The target is a DUF4224 domain-containing protein from Comamonas, possibly one domain of a longer chain. The binder, a 73-residue minibinder, covers a surface built mostly from two helical stretches of the target. One carries Q15, E16, R19 and M20; the other carries R51, A54, R55, L58 and T59. Loop residues L12, S22, I69 and L71 sit at the edges. The surface is mixed: greasy spots at L12, M20, A54 and L58, and positive charge at R19, R51 and R55.

All structures and binding outcomes here are computed predictions, not measurements.

Target sequence: MEVAMDQTGEFLLPQEIKRMASAGKLDQQEAFLKKEGIPHKRLGRRILVSRAHARAWLTGVVFTPSRGINLGAVR

Starting binder: SEREIEDAIDNALDAYFQHLYEARSSELAREIRREVSEFVRQLKALASRGGSEREFRRIVRGFERKLERIASR

Folding the sequences together gives this model.
């Protein structure tokens, strides 16, 4: 059993993922995360998404394998 | 004022999750995401070009009004 981790929101809550992806089913949520390139891990009935990665995604970071991270100078 | 821009971006990211949690529909959640992403883009552009404090305040005020409108729905 893992030691109790930070409960302050280190990972997105299931409801946050559901609303971010606009989808109630885990497969649809996972498809959204893959489409957006957001790092995640599926653990049975749960998907783990780092809050830090979600925040980076909001700032325009692209995590796609073919493009890399797109934080930089103004376009 | 670069620190002010960074602080404003951090506050907007926190606001996204607060409003996302309270949003009761997927339409509102998409609107919130869109507004936050645009705000961040605007502030990053402002920082890069050395924009004025007046421009900064205008962008922040506009964003705050949009979030207030969304929160009232």

The starting binder's contacts come from its first two helices and the loop between them. It is the first baseline, and each variant is compared with the best design so far.

## Variant 1: F17→L, R24→F, R30→A

This variant combined F17→L in helix 1, R24→F in the loop and R30→A in helix 2. Computed binding went down, and the baseline stayed. F17 had packed against the target's L12, E16, A54, R55 and L58, while R24 and R30 made only slight contact with R19 and S22. The variant gave no reliable bound structure. Leucine is smaller than phenylalanine and lacks its ring, so it may have filled this broad contact less well, though the other two substitutions could have contributed.

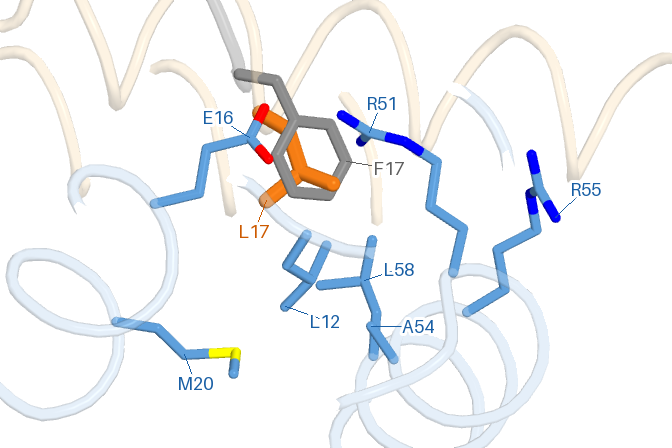
F17→L in close-up, with the old side chain in gray, the new one in orange and the target's L12, E16, M20, R51, A54, R55 and L58 in blue. Dashes in these pictures mark polar contacts in a single prediction; the text follows the consensus of the predictions, so the two can differ.

## Variant 2: L13→I, D14→V, R33→A

Here L13→I and D14→V changed helix 1, and R33→A changed helix 2. The set was predicted to weaken binding, so it was not carried forward. In the baseline, L13 packed on the target's R55, L58 and T59, D14 formed a salt bridge with R55, and R33 lay against W57. No trustworthy pose came back. A likely factor is the lost charge pairing, since valine cannot answer the positive R55, but the three changes were not separated.

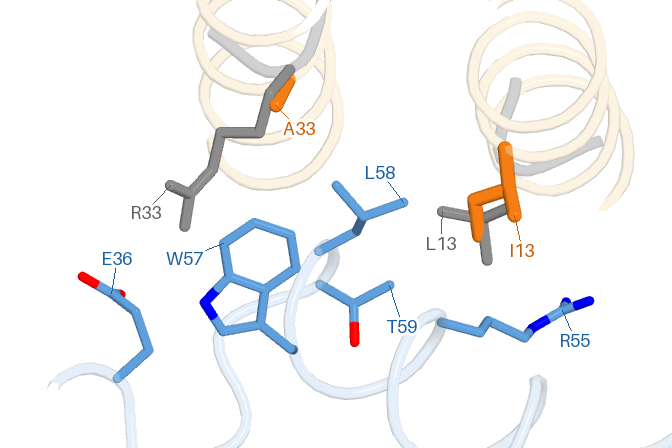
L13→I and R33→A, with the target's E36, R55, W57, L58 and T59.

## Variant 3: E6→R, Y21→A

Both substitutions, E6→R and Y21→A, fell in helix 1. Predicted affinity decreased, leaving the baseline in place. E6 had no steady contact with the target, and Y21 packed only on the target's Q15. The variant's pose was too uncertain to read new contacts from. The known contacts do not explain the drop well: one modest contact was at stake, and neither change was tested alone.

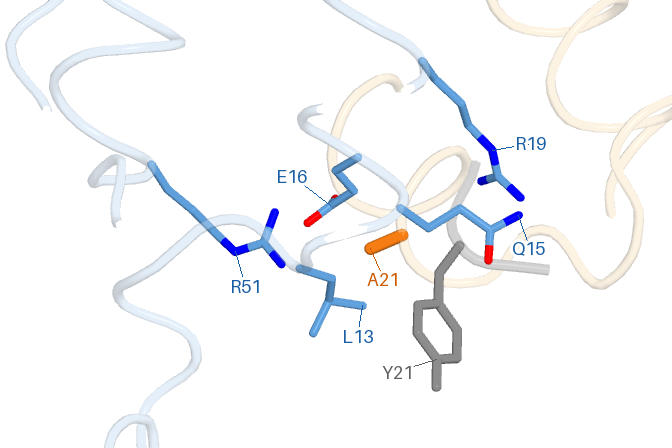
Y21→A, with the target's L13, Q15, E16, R19 and R51.

## Variant 4: Y16→F, E22→L, S37→R

Y16→F and E22→L sat in helix 1, S37→R in helix 2. Predicted binding was weaker, and the baseline held. Y16 had packed on the target's L58, and the S37 side chain had hydrogen-bonded to that residue's backbone; E22 had no steady contact. The model did not settle on a binding pose. Arginine is far larger than serine, so crowding near L58 is one possible reason.

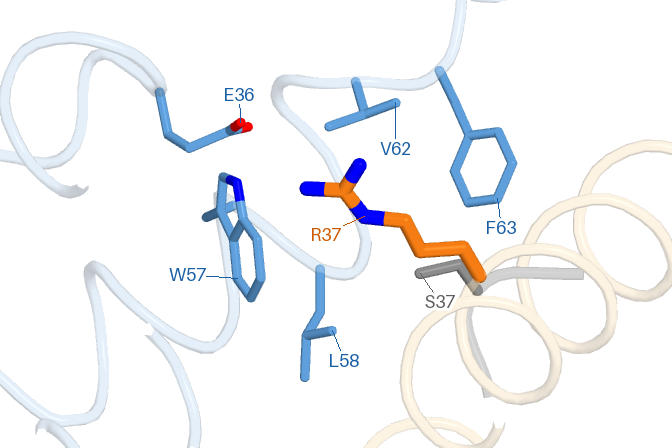
S37→R, with the target's E36, W57, L58, V62 and F63.

## Variant 5: Q18→R, Y21→A, L43→I

This variant joined Q18→R and Y21→A in helix 1 with L43→I in helix 2. Computed binding went up by a wide margin, and the variant became the new baseline. Y21's packing on the target's Q15 gave way to a backbone hydrogen bond from A21 to the target's R19. F17 lost its contact with L58, while positions 18 and 43 had no steady contact before or after. The smaller alanine may have let the binder's backbone sit closer, but the contacts only partly account for so large a gain, and it belongs to the set.

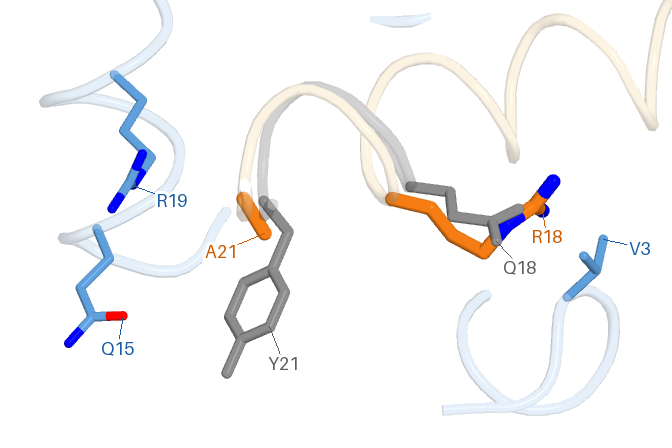
Y21→A and Q18→R, with the target's V3, Q15 and R19.

## Variant 6: L20→M, A29→P

L20→M changed helix 1 and A29→P changed helix 2. The pair was predicted to be strongly deleterious, and the baseline was kept. L20 had packed on the target's R19 and M20 and made a backbone hydrogen bond to R19; A29 only grazed R19 and S22. No dependable pose emerged. Proline generally disrupts a helix, which may have disturbed the binder's shape, although L20→M cannot be ruled out.

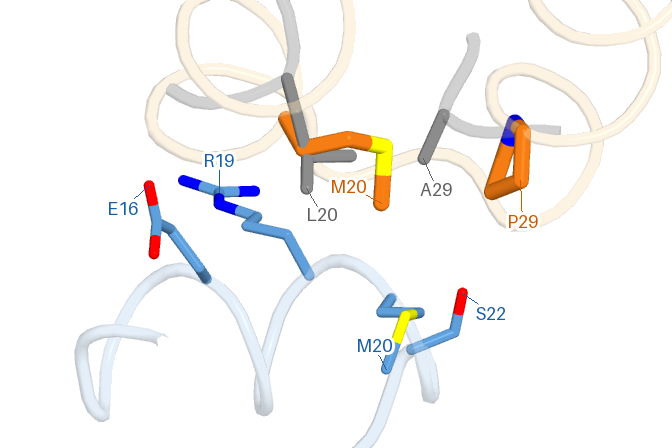
L20→M and A29→P, with the target's E16, R19, M20 and S22.

## Variant 7: F17→P, K44→L

F17→P went into helix 1 and K44→L into helix 2. Predicted affinity decreased sharply, so the baseline did not move. F17 was packing on the target's L12 and E16, and K44 had slight contact with T59. The bound structure could not be predicted with confidence. Proline removes the aromatic ring and also suits a helix poorly, which probably hurt, with K44→L a possible contributor.

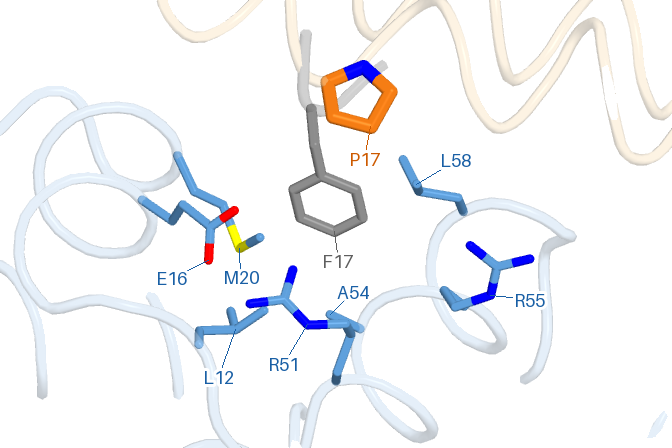
F17→P laid onto the earlier design's pose, with the target's L12, E16, M20, R51, A54, R55 and L58.

## Variant 8: D10→W, R33→F, K44→N

The substitutions were D10→W in helix 1, plus R33→F and K44→N in helix 2. Predicted binding was far weaker, and the baseline remained. D10 had formed a salt bridge with the target's R55, and R33 had paired with the target's E36 while packing on W57; K44 had only brushed T59. The variant lacked a convincing pose. Tryptophan and phenylalanine are uncharged, so two charge pairings were probably lost together.

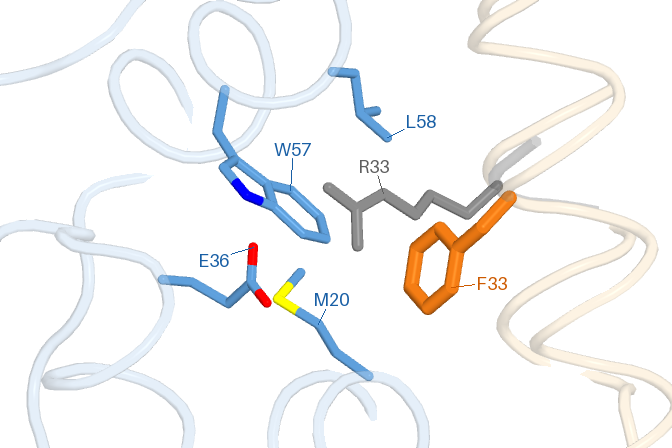
R33→F laid onto the earlier design's pose, with the target's M20, E36, W57 and L58.

## Variant 9: D10→S, F17→L, S26→D

D10→S and F17→L altered helix 1, and S26→D altered the start of helix 2. Computed binding went down steeply; the baseline stood. D10 had its salt bridge with the target's R55, F17 packed on L12 and E16, and S26 lightly touched S22. Again, no pose could be relied on. Serine has no charge to offer R55, and leucine offers less surface than phenylalanine. Either loss might matter, and the variant does not say which.

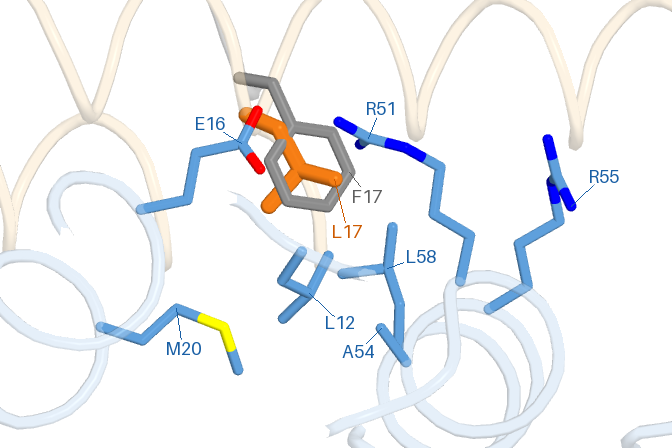
F17→L, with the target's L12, E16, M20, R51, A54, R55 and L58.

## Variant 10: S26→D, R33→E, K44→Y

All three substitutions, S26→D, R33→E and K44→Y, lay in helix 2. The combination was predicted to weaken binding greatly, and the baseline was retained. R33 had carried the main contacts, a salt bridge with the target's E36 and packing on W57, while S26 and K44 made slight contact with S22 and T59. The predicted complex was too uncertain to interpret. Glutamate at position 33 would place like charge near E36, a plausible cause of trouble.

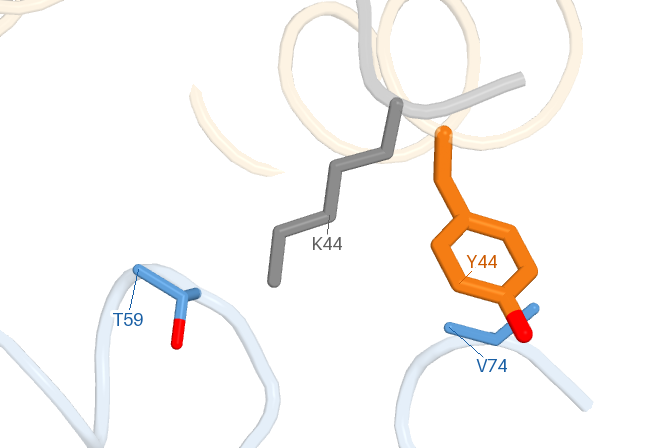
K44→Y laid onto the earlier design's pose, with the target's T59 and V74.

## Variant 11: D14→S, Y16→F, R33→E

D14→S and Y16→F changed helix 1; R33→E changed helix 2. Predicted binding was much weaker, and the baseline was unchanged. D14 had held a salt bridge with the target's R55, Y16 had packed on L58, and R33 had paired with E36 and covered W57. No firm pose was found. Losing one charge pair and reversing another probably outweighed the small Y16→F change, but this remains an inference.

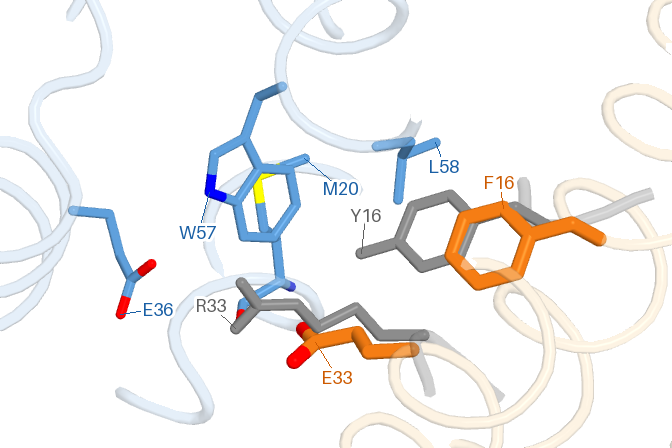
R33→E and Y16→F laid onto the earlier design's pose, with the target's M20, E36, W57 and L58.

## Variant 12: L13→Y, D14→Y

Two neighbors in helix 1 became tyrosines: L13→Y and D14→Y. The pair was predicted to be highly deleterious, so the baseline carried on. L13 had packed on the target's R55, L58 and T59, and D14 had bridged to R55. The model offered no secure pose. Tyrosine is bulkier than leucine and lacks aspartate's charge, so poor fit and a lost salt bridge are both reasonable explanations.

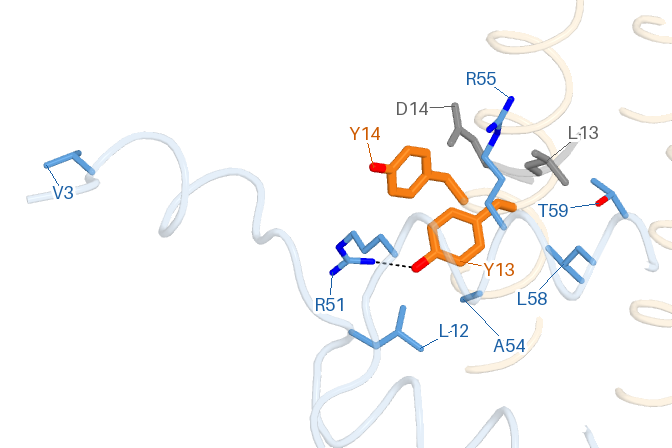
L13→Y and D14→Y, with the target's V3, L12, R51, A54, R55, L58 and T59.

## Variant 13: E2→R, R33→K

E2→R sat near the start of helix 1 and R33→K in helix 2. The variant was predicted to strengthen binding, a clear gain, and became the new baseline. R33 had paired with the target's E36 and packed on W57. K33 instead used its side chain to hydrogen-bond to the backbone of the target's R19 and M20, and to S22. The pose shifted: F17 gained M20 and A54, while L13 lost T59, A21 lost its bond to R19 and S37 lost its bond to L58. Lysine's polar, charged end may suit the new site, but E2→R, without steady contact, came along too.

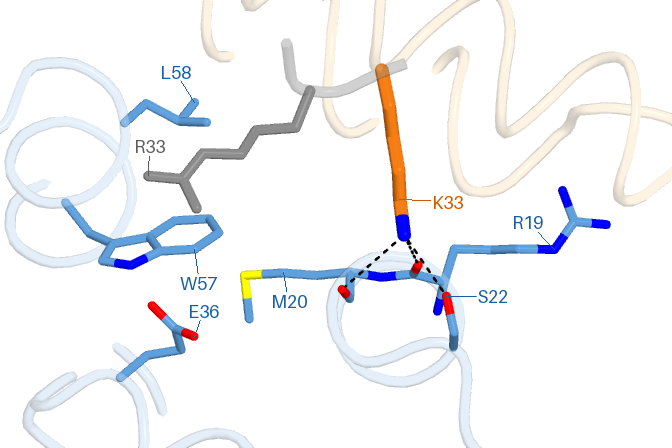
R33→K, with the target's R19, M20, S22, E36, W57 and L58.

## Variant 14: A21→R, K33→M

A21→R changed helix 1 and K33→M changed helix 2. Predicted affinity fell heavily, and the baseline stayed. This time there was a pose to read, though a shifted one. R21 formed a salt bridge with the target's E16 but also sat near the like-charged R51. M33 packed on R19 and M20 without K33's hydrogen bonds. F17, V36 and V40 lost contacts with E16, L58 and T59 respectively. Methionine's nonpolar side chain cannot replace those hydrogen bonds, which may explain part of the loss.

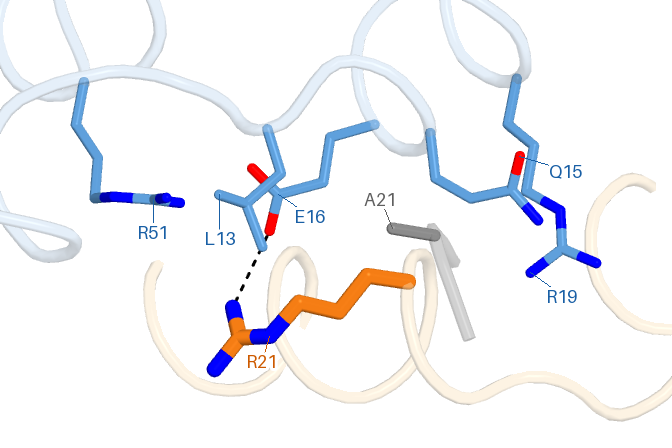
A21→R, with the target's L13, Q15, E16, R19 and R51.

## Variant 15: R18→P, K33→L, K44→Y

R18→P was in helix 1, with K33→L and K44→Y in helix 2. Computed binding went down by a large amount, and the baseline was kept. R18 had barely met the target's E16, but the side chains of K33 and K44 had hydrogen-bonded to the backbone of R19 and M20 and of T59, respectively; K33 also bonded to S22. No pose was predicted with assurance. Leucine cannot form K33's hydrogen bonds, a likely cost, while proline in a helix may have added its own.

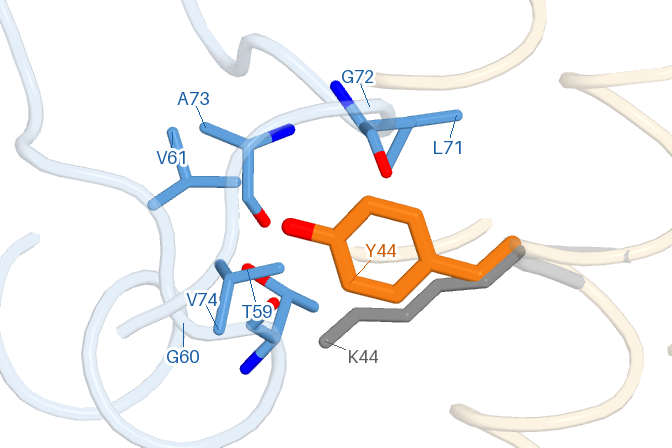
K44→Y laid onto the earlier design's pose, with the target's T59, G60, V61, L71, G72, A73 and V74.

## Variant 16: D14→F, F17→L

Helix 1 took both substitutions, D14→F and F17→L. Predicted binding was far weaker, and the baseline stayed as it was. D14 had formed its salt bridge with the target's R55, and F17 had packed on L12, E16, M20, A54 and L58. No confident structure of the complex resulted. Phenylalanine brings no negative charge to R55, and leucine gives up the ring at position 17; the two effects cannot be told apart.

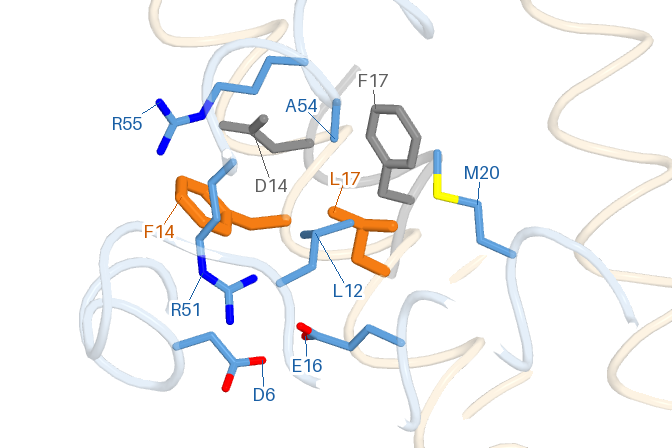
F17→L and D14→F, with the target's D6, L12, E16, M20, R51, A54 and R55.

## The best design

The variant with E2→R and R33→K, built on Q18→R, Y21→A and L43→I, finished as the overall best. Its predicted binding is far stronger than the starting binder's.

Final binder: SRREIEDAIDNALDAYFRHLAEARSSELAREIKREVSEFVRQIKALASRGGSEREFRRIVRGFERKLERIASR

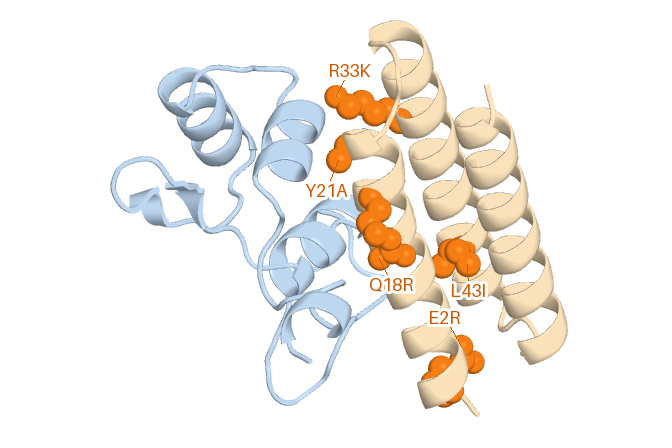
The whole final complex, with the target in pale blue, the binder in pale orange and the side chains that differ from the start as orange spheres.

## What this target wants from a binder

The predictions favor acids at D10 and D14, facing the target's positive R55. Every uncharged replacement tried there fell, though always alongside other substitutions. They also favor a large aromatic at F17, set among L12, E16, M20, A54 and L58; leucine and proline both failed in company. L13 and Y16 add packing around L58, and no replacement tried at either helped.

Position 33 appears to want a positive, hydrogen-bonding side chain. Lysine was part of a gain, while alanine, phenylalanine, glutamate, methionine and leucine all appeared in weaker variants. K44, whose side chain bonds to the backbone of T59, is best left as lysine on this evidence. At position 21, small alanine belongs to the best design, but it also appeared in a losing variant, so its value seems to depend on its partners.

What to avoid, as far as the predictions show, is uncharged side chains facing R55, negative charge near E36, extra positive charge near R51, and proline within the binding helices. Because most substitutions were tested in groups, these are best read as well-supported leads rather than isolated effects.